The target is thrombopoietin from a fish of the group Percomorphaceae.

Target sequence: MALSRLLLLCMVASEVWDAETKPIDFVCNRAARRAMNVVAELESALSECSGLMTLSSPIQLPCPELHIASWESKSHQEQRGDIVASLKLLIEGVKVLKVLNLPTCGSSLLQRLEHNISNYMLIVTHLQLSGPVVSPSLSCVPRFTNSASTFLLKYNQLLIGKLERFMINLEDRCTAQ

Starting minibinder sequence: MTEFEKAFRELAKYFLEKGNYFGFIFLFALWSALLDNGYDSPELEKIYDEAYEEFLKRLEESQ

The predicted pose of the binder on its target:
């Protein structure tokens, strides 16, 4: 499990000594994108943290479902708006979870999860995109869950669906260097 | 604070001064891998949190 993650870290490490990087450089580096997706590790940590499995307060879920024809008809600014709205919901959900009375394993997991979501938010919000800016808005009526595993499932669906498609569509802006 | 934690702090400062997005991704991935292998250091978390917040401030001020 950790061995493949170490290999990804080594690949990313060879590139971090450059003094200046831009958000587009993350988009153009598939090894970095794979290294940042730690949901499998978070799911493993959740399975070993029984006090977090069922939540005493419901939290809102994002709208991760990808409908290709509808998605491809959106501008990059519209796609970013949808993704940012979903990431904001996820961050607020983690903040709600952190207020609950949690075991130590839950506190560590939630801190790692919050940073993971925030790193994606940082990249997406600072990408330079052409065309009119679109305010973040959700593409669905949010549903609720009392399940931390459902929360992680929906988070991963967003990462591997809308977010990954969005980044792949921007790869044509990557220069061969 | 351990020597490793001191080194982590100096690396975070270096990436912060350079505005290095990949550097912060590397620090997160490293911290996450350490947690997954049982090295739970509140000091590393604090170092990362403080550097990340300062990084965000500098990005917003440069806009």
């Amino acid at each position: 499990m950790a061995l493949s993650r170490l290999l990804l870290l080594c690949m990313v490490a060879s590139e971090v000594w450059d003094a200046e990087t831009k958000p587009i450089d993350f988009v153009c580096n598939r090894a970095a994108r794979r290294a940042m997706n730690v949901v499998a590790e978070l799911e493993s940590a959740l399975s070993e943290c029984s006090g977090l499995m069922t939540l005493s307060s419901p939290i809102q879920l994002p709208c991760p479902e990808l409908h290709i024809a509808s998605w491809e008809s959106k501008s990059h600014q519209e796609q970013r708006g949808d993704i940012v709205a979903s990431l904001k919901l996820l961050i607020e959900g983690v903040k709600v979870l952190k207020v609950l009375n949690l075991p130590t394993c839950g506190s560590s997991l939630l801190q790692r999860l919050e940073h993971n979501i925030s790193n994606y938010m940082l990249i997406v919000t600072h990408l330079q995109l052409s065309g009119p800016v679109v305010s973040p808005s959700l593409s669905c009526v949010p549903r609720f869950t009392n399940s931390a595993s459902t929360f992680l499932l929906k988070y991963n669906q967003l990462l591997i669906g809308k977010l990954e498609r969005f980044m792949i569509n921007l790869e044509d802006r990557c220069t061969a260097q | 604070m351990t020597e490793f934690e001191k080194a982590f702090r100096e690396l975070a400062k270096y990436f912060l001064e350079k505005g290095n997005y990949f550097g912060f991704i590397f620090l997160f991935a490293l911290w996450s891998a350490l947690l997954d292998n049982g090295y739970d250091s509140p000091e590393l978390e604090k170092i990362y949190d403080e550097a990340y917040e300062e990084f965000l401030k500098r990005l917003e001020e440069s806009q």

None of these binders has been made or assayed, so every structure and every effect on binding is a prediction.

What happens when the binder takes S32->Y in helix 2 together with Y52->S in helix 3? The pair is predicted to impair binding. In the parent sequence, S32 hydrogen-bonds to the side chain and backbone of target R112, and Y52 to the backbone of target S118. The candidate cannot be placed reliably on the target, so its contacts are unknown. Neither substitution can be blamed alone, and both are dropped.

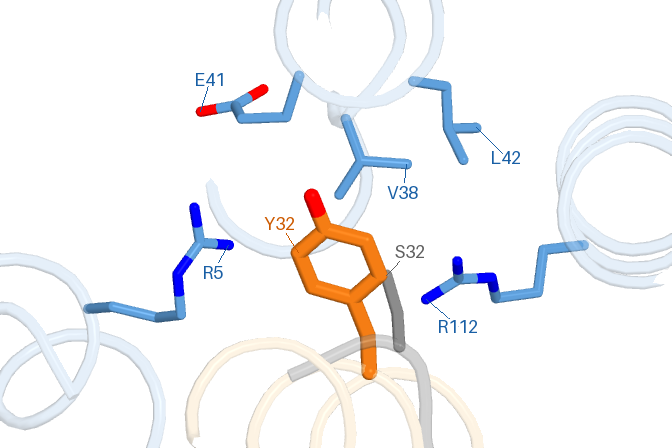
S32->Y is shown near target V38, E41 and R112, with the old side chain gray, the new one orange and target residues blue. Here and below, any dashes link polar atoms that lie close in one sampled model; the discussion ignores those that don't recur across predictions.

How does D36->E, in binder helix 2, affect the complex? Predicted stability is essentially unchanged. D36 lies against target E41. The longer glutamate also reaches target A2, but its negative charge sits close to that of E41, and binder S32 loses its hydrogen bonds to target R112. The parent keeps D36.

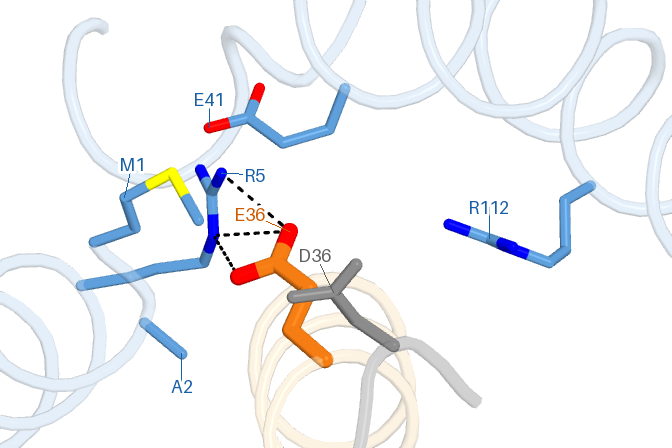
D36->E is shown with target A2, R5, E41 and R112.

What does L56->F do in binder helix 3? It leaves predicted binding about the same. Leucine rests against target L122, and the larger ring adds target H126. Elsewhere, binder L11 and F15 lose touch with target W17 and V16, which may offset the gain. L56 stays.

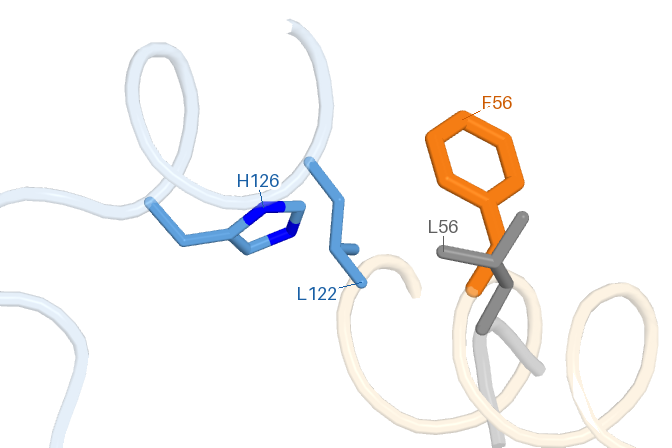
L56->F is shown with target L122 and H126.

What follows from L35->Q in binder helix 2? No real change in binding is predicted. Both side chains lie along target R112, and the glutamine amide adds a hydrogen bond to target S108, while binder W31 parts from target Q111. The position seems to accept either polar or nonpolar character, and L35 is retained.

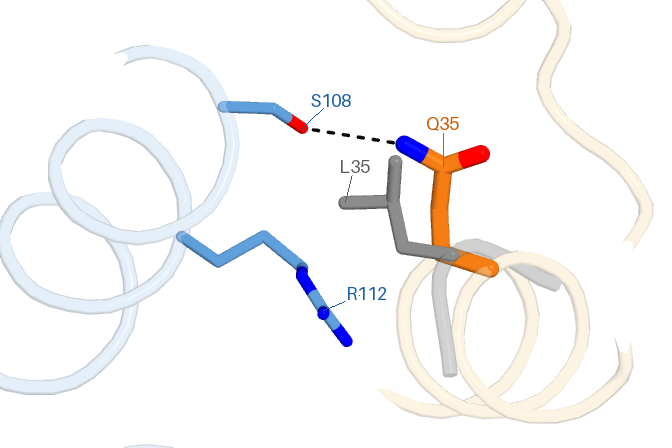
L35->Q is shown with target S108 and R112.

How does a candidate fare with F22->K in binder helix 2 and D49->E in helix 3? These substitutions are predicted to destabilize the complex. The F22 ring nestles among target E15, V16, T21, D25, F26 and N29, while D49 hydrogen-bonds to target Q111 and H115. The candidate has no dependable modelled position. Burying a charge at 22 could be costly, but the change at 49 may also contribute. Neither is kept.

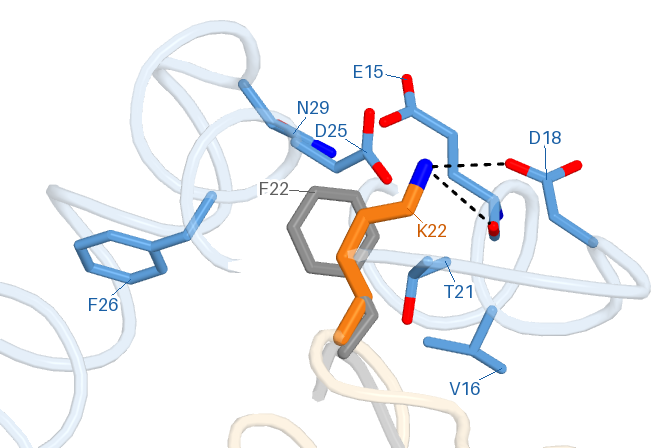
F22->K is shown with target E15, V16, T21, D25, F26 and N29.

What is the effect of S32->L alone in the binder? It is predicted to impair binding, and again the binder's placement is too uncertain to read contacts from. Leucine has no hydroxyl to offer target R112, and it needs more room than serine. Since the tyrosine candidate also fared worse, this site probably suits a small polar residue. S32 remains.

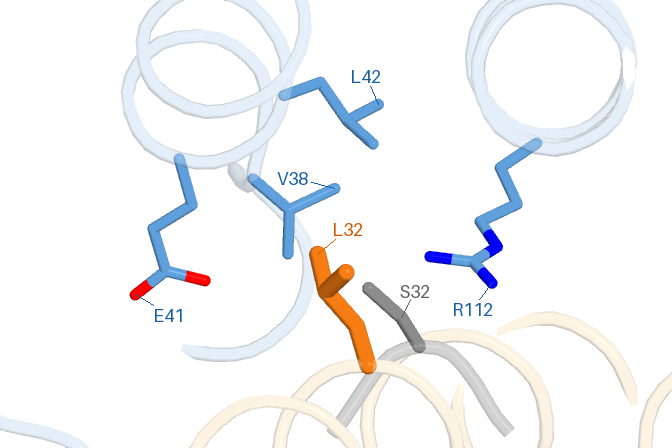
S32->L is shown with target V38, E41, L42 and R112.

What comes of A29->I in binder helix 2? The substitution is predicted to stabilize the complex greatly. Alanine only grazes target L9 and A35, whereas isoleucine sits firmly against both. The larger hydrocarbon side chain probably fills a nonpolar gap that a methyl group leaves open. This candidate becomes the parent sequence.

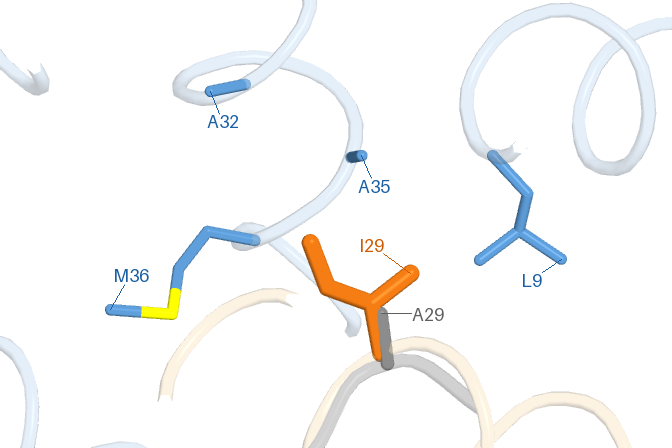
A29->I is shown with target L9, A32, A35 and M36.

How does the binder respond to Y21->I, at the start of helix 2? This is predicted to improve binding by a large margin. Y21 touches target K22, P23, L122, I123 and H126, and its backbone hydrogen-bonds to target T21. Isoleucine keeps only L122, I123 and H126. Binder N20 and F22 also lose hydrogen bonds to target T21, while binder Y14 and Y52 gain them to target W17 and S118. A compact aliphatic group may fit the L122 and I123 surface better, though the contacts do not explain so large a gain. I21 is carried forward.

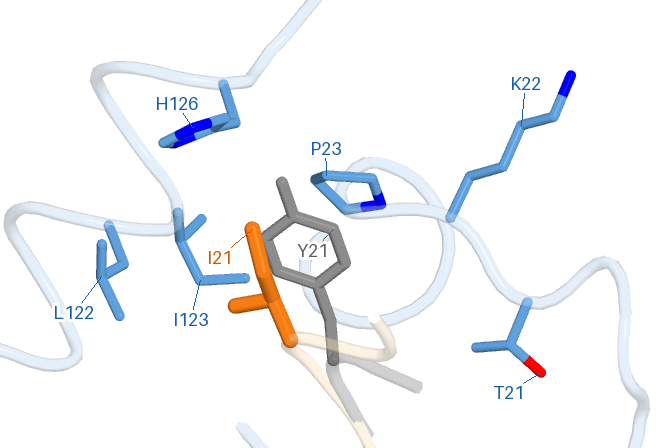
Y21->I is shown with target T21, K22, P23, L122, I123 and H126.

What does I25->L do in binder helix 2? Predicted binding holds about level. Both isomers meet target F26, M36, N119 and I123, although binder Y52 loses its hold on N119. The branching of the side chain seems to matter little in this largely hydrophobic patch. The parent keeps I25.

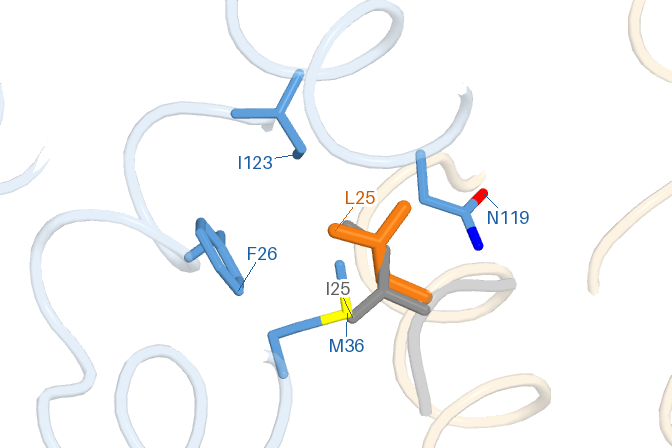
I25->L is shown with target F26, M36, N119 and I123.

What results from F15->Y in binder helix 1 combined with Y52->Q in helix 3? Together they are predicted to stabilize the complex. F15 leans on target V16, which tyrosine only brushes. Y52 spans target H115, S118, N119 and L122, hydrogen-bonding to S118 and N119. Glutamine gives up L122 and the bond to S118, but still bonds to N119 and now also to the side chain and backbone of H115. Binder N20 also regains its bond to target T21. A flexible amide may suit the polar surface at 52, but the credit cannot be divided. Both substitutions enter the parent sequence.

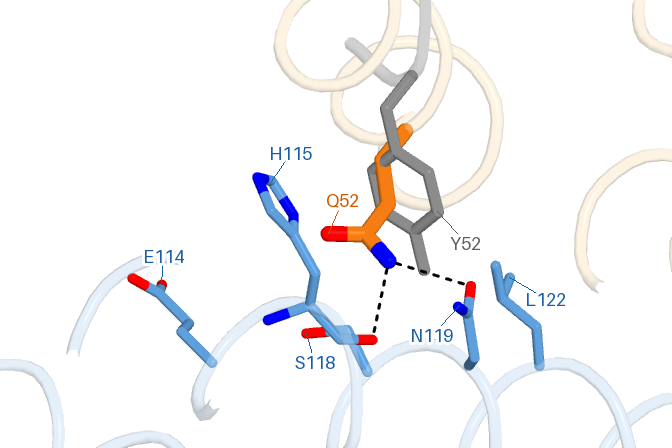
Y52->Q is shown with target H115, S118, N119 and L122.

What about I25->V in the binder? The complex is predicted to be about as stable as before. Valine is a carbon shorter yet still reaches target F26, M36, N119 and I123. As with leucine, the patch appears tolerant of modest changes in aliphatic shape. I25 stays.

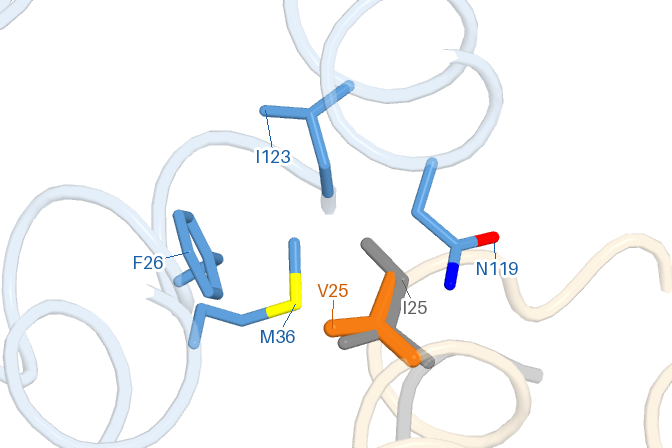
I25->V is shown with target F26, M36, N119 and I123.

What happens with E45->K and Y48->I, both in binder helix 3? The combination is predicted to impair binding severely. E45 lies against target Q111, which lysine scarcely reaches. Isoleucine at 48 keeps the contact with target H115 but cannot make tyrosine's hydrogen bond to target N119. Binder F28 also loses target V38 and R112, suggesting that the disturbance spreads to helix 2. The charge reversal and the loss of the tyrosine cannot be judged separately, and both are discarded.

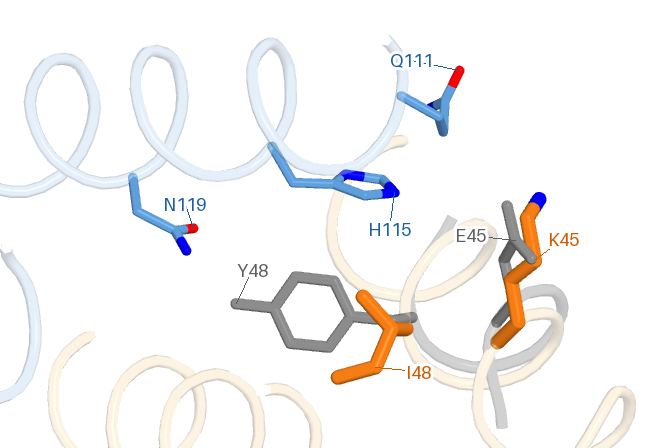
Y48->I and E45->K are shown with target Q111, H115 and N119.

How does binder I21->V compare with its parent? Its predicted effect on binding is neutral. Valine preserves the contacts with target L122, I123 and H126 and adds P23, while binder F24 picks up L122. This fits the idea that a compact aliphatic residue serves well here. I21 is retained.

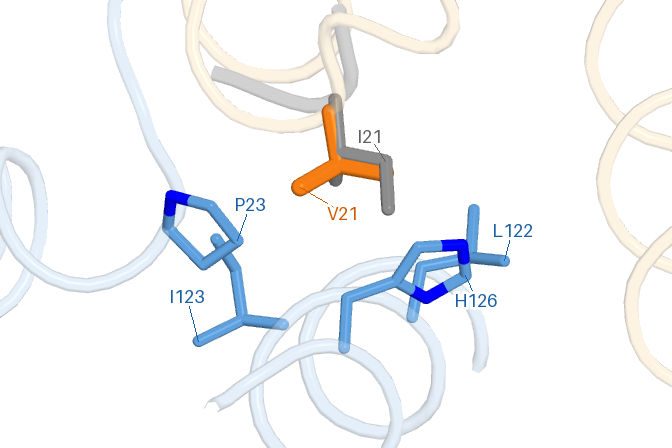
I21->V is shown with target P23, L122, I123 and H126.

What is the outcome of F22->V in the binder? Predicted stability hardly moves. The ring's broad footprint, including target V12, E15, V16, D25 and N29, shrinks to target T21, F26 and a new contact with W17. Binder I29 also loses target L9 and M36. The contacts do not explain why this costs so little, but a ring at 22 seems dispensable. The parent keeps F22.

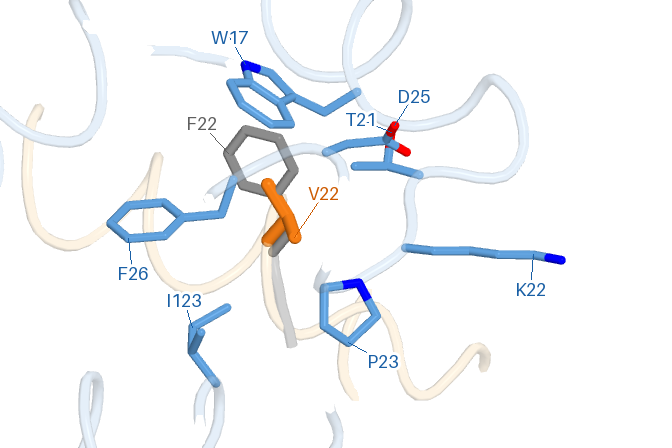
F22->V is shown with target W17, T21, D25 and F26.

What does Y15->E do in binder helix 1? It is predicted to destabilize the complex. Tyrosine skims target V16, and glutamate makes no lasting contact with the target. Elsewhere, binder K18 and E45 gain hydrogen bonds, while binder L30 and D49 lose contact with target L9 and H115. A negative charge may be unwelcome beside nonpolar V16, though the effect could be indirect. Y15 remains.

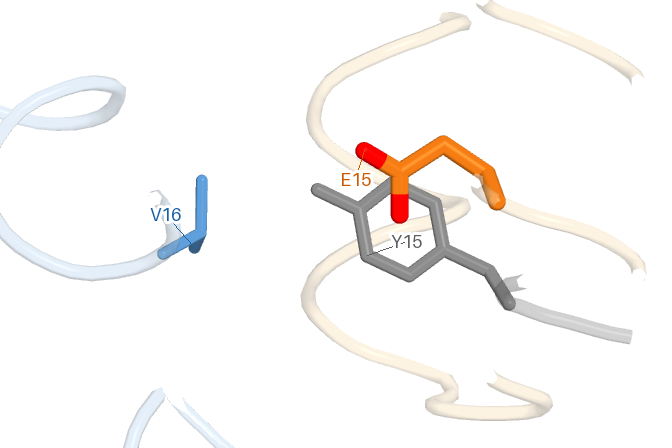
Y15->E is shown with target V16.

How does F26->Y in binder helix 2 turn out? Little difference in binding is predicted. Either ring covers target L9, V12, A13 and V16, and the added hydroxyl finds no hydrogen-bond partner on the target. The shared ring probably does the work, and F26 stays.

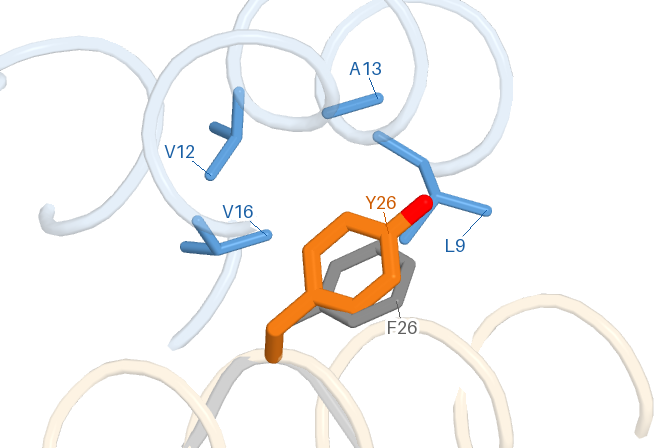
F26->Y is shown with target L9, V12, A13 and V16.

The best design overall carries F15->Y, Y21->I, A29->I and Y52->Q. It is predicted to bind far better than the starting sequence, with a confidently modelled interface.

Final sequence: MTEFEKAFRELAKYYLEKGNIFGFIFLFILWSALLDNGYDSPELEKIYDEAQEEFLKRLEESQ

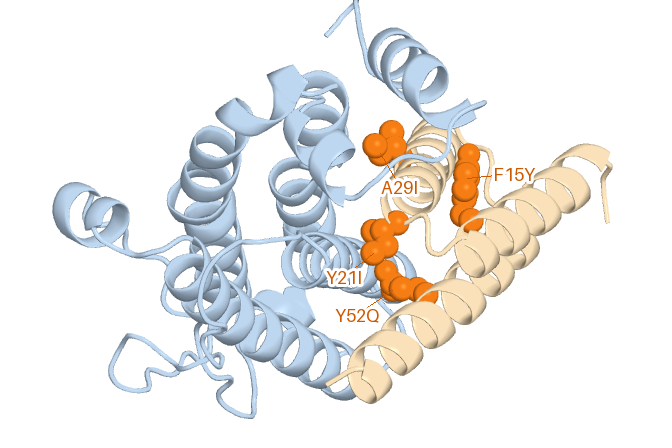
The final complex is shown with the target pale blue, the binder pale orange and the side chains that differ from the start as orange spheres.

The predictions favor a binder whose helix 2 presents a closely fitted hydrophobic face. The clearest gains come from isoleucine at 29, against target L9, A35 and M36, and a compact aliphatic residue at 21, against target L122, I123 and H126. Binder position 25 accepts isoleucine, leucine or valine, 26 takes phenylalanine or tyrosine, and 22 takes phenylalanine or valine. Binder F28, never varied, lies against target M36, V38, R112, H115 and N116.

Around that face, the predictions favor hydrogen-bonding side chains: a small serine at binder position 32 for target R112, and Y48, D49 and Q52 for target Q111, H115 and N119, although the helix 3 residues are changed only in paired substitutions. They disfavor bulk at 32, glutamate at 15, and the pairs F22->K with D49->E and E45->K with Y48->I. Extra contacts from binder positions 35, 36 and 56 bring no predicted benefit.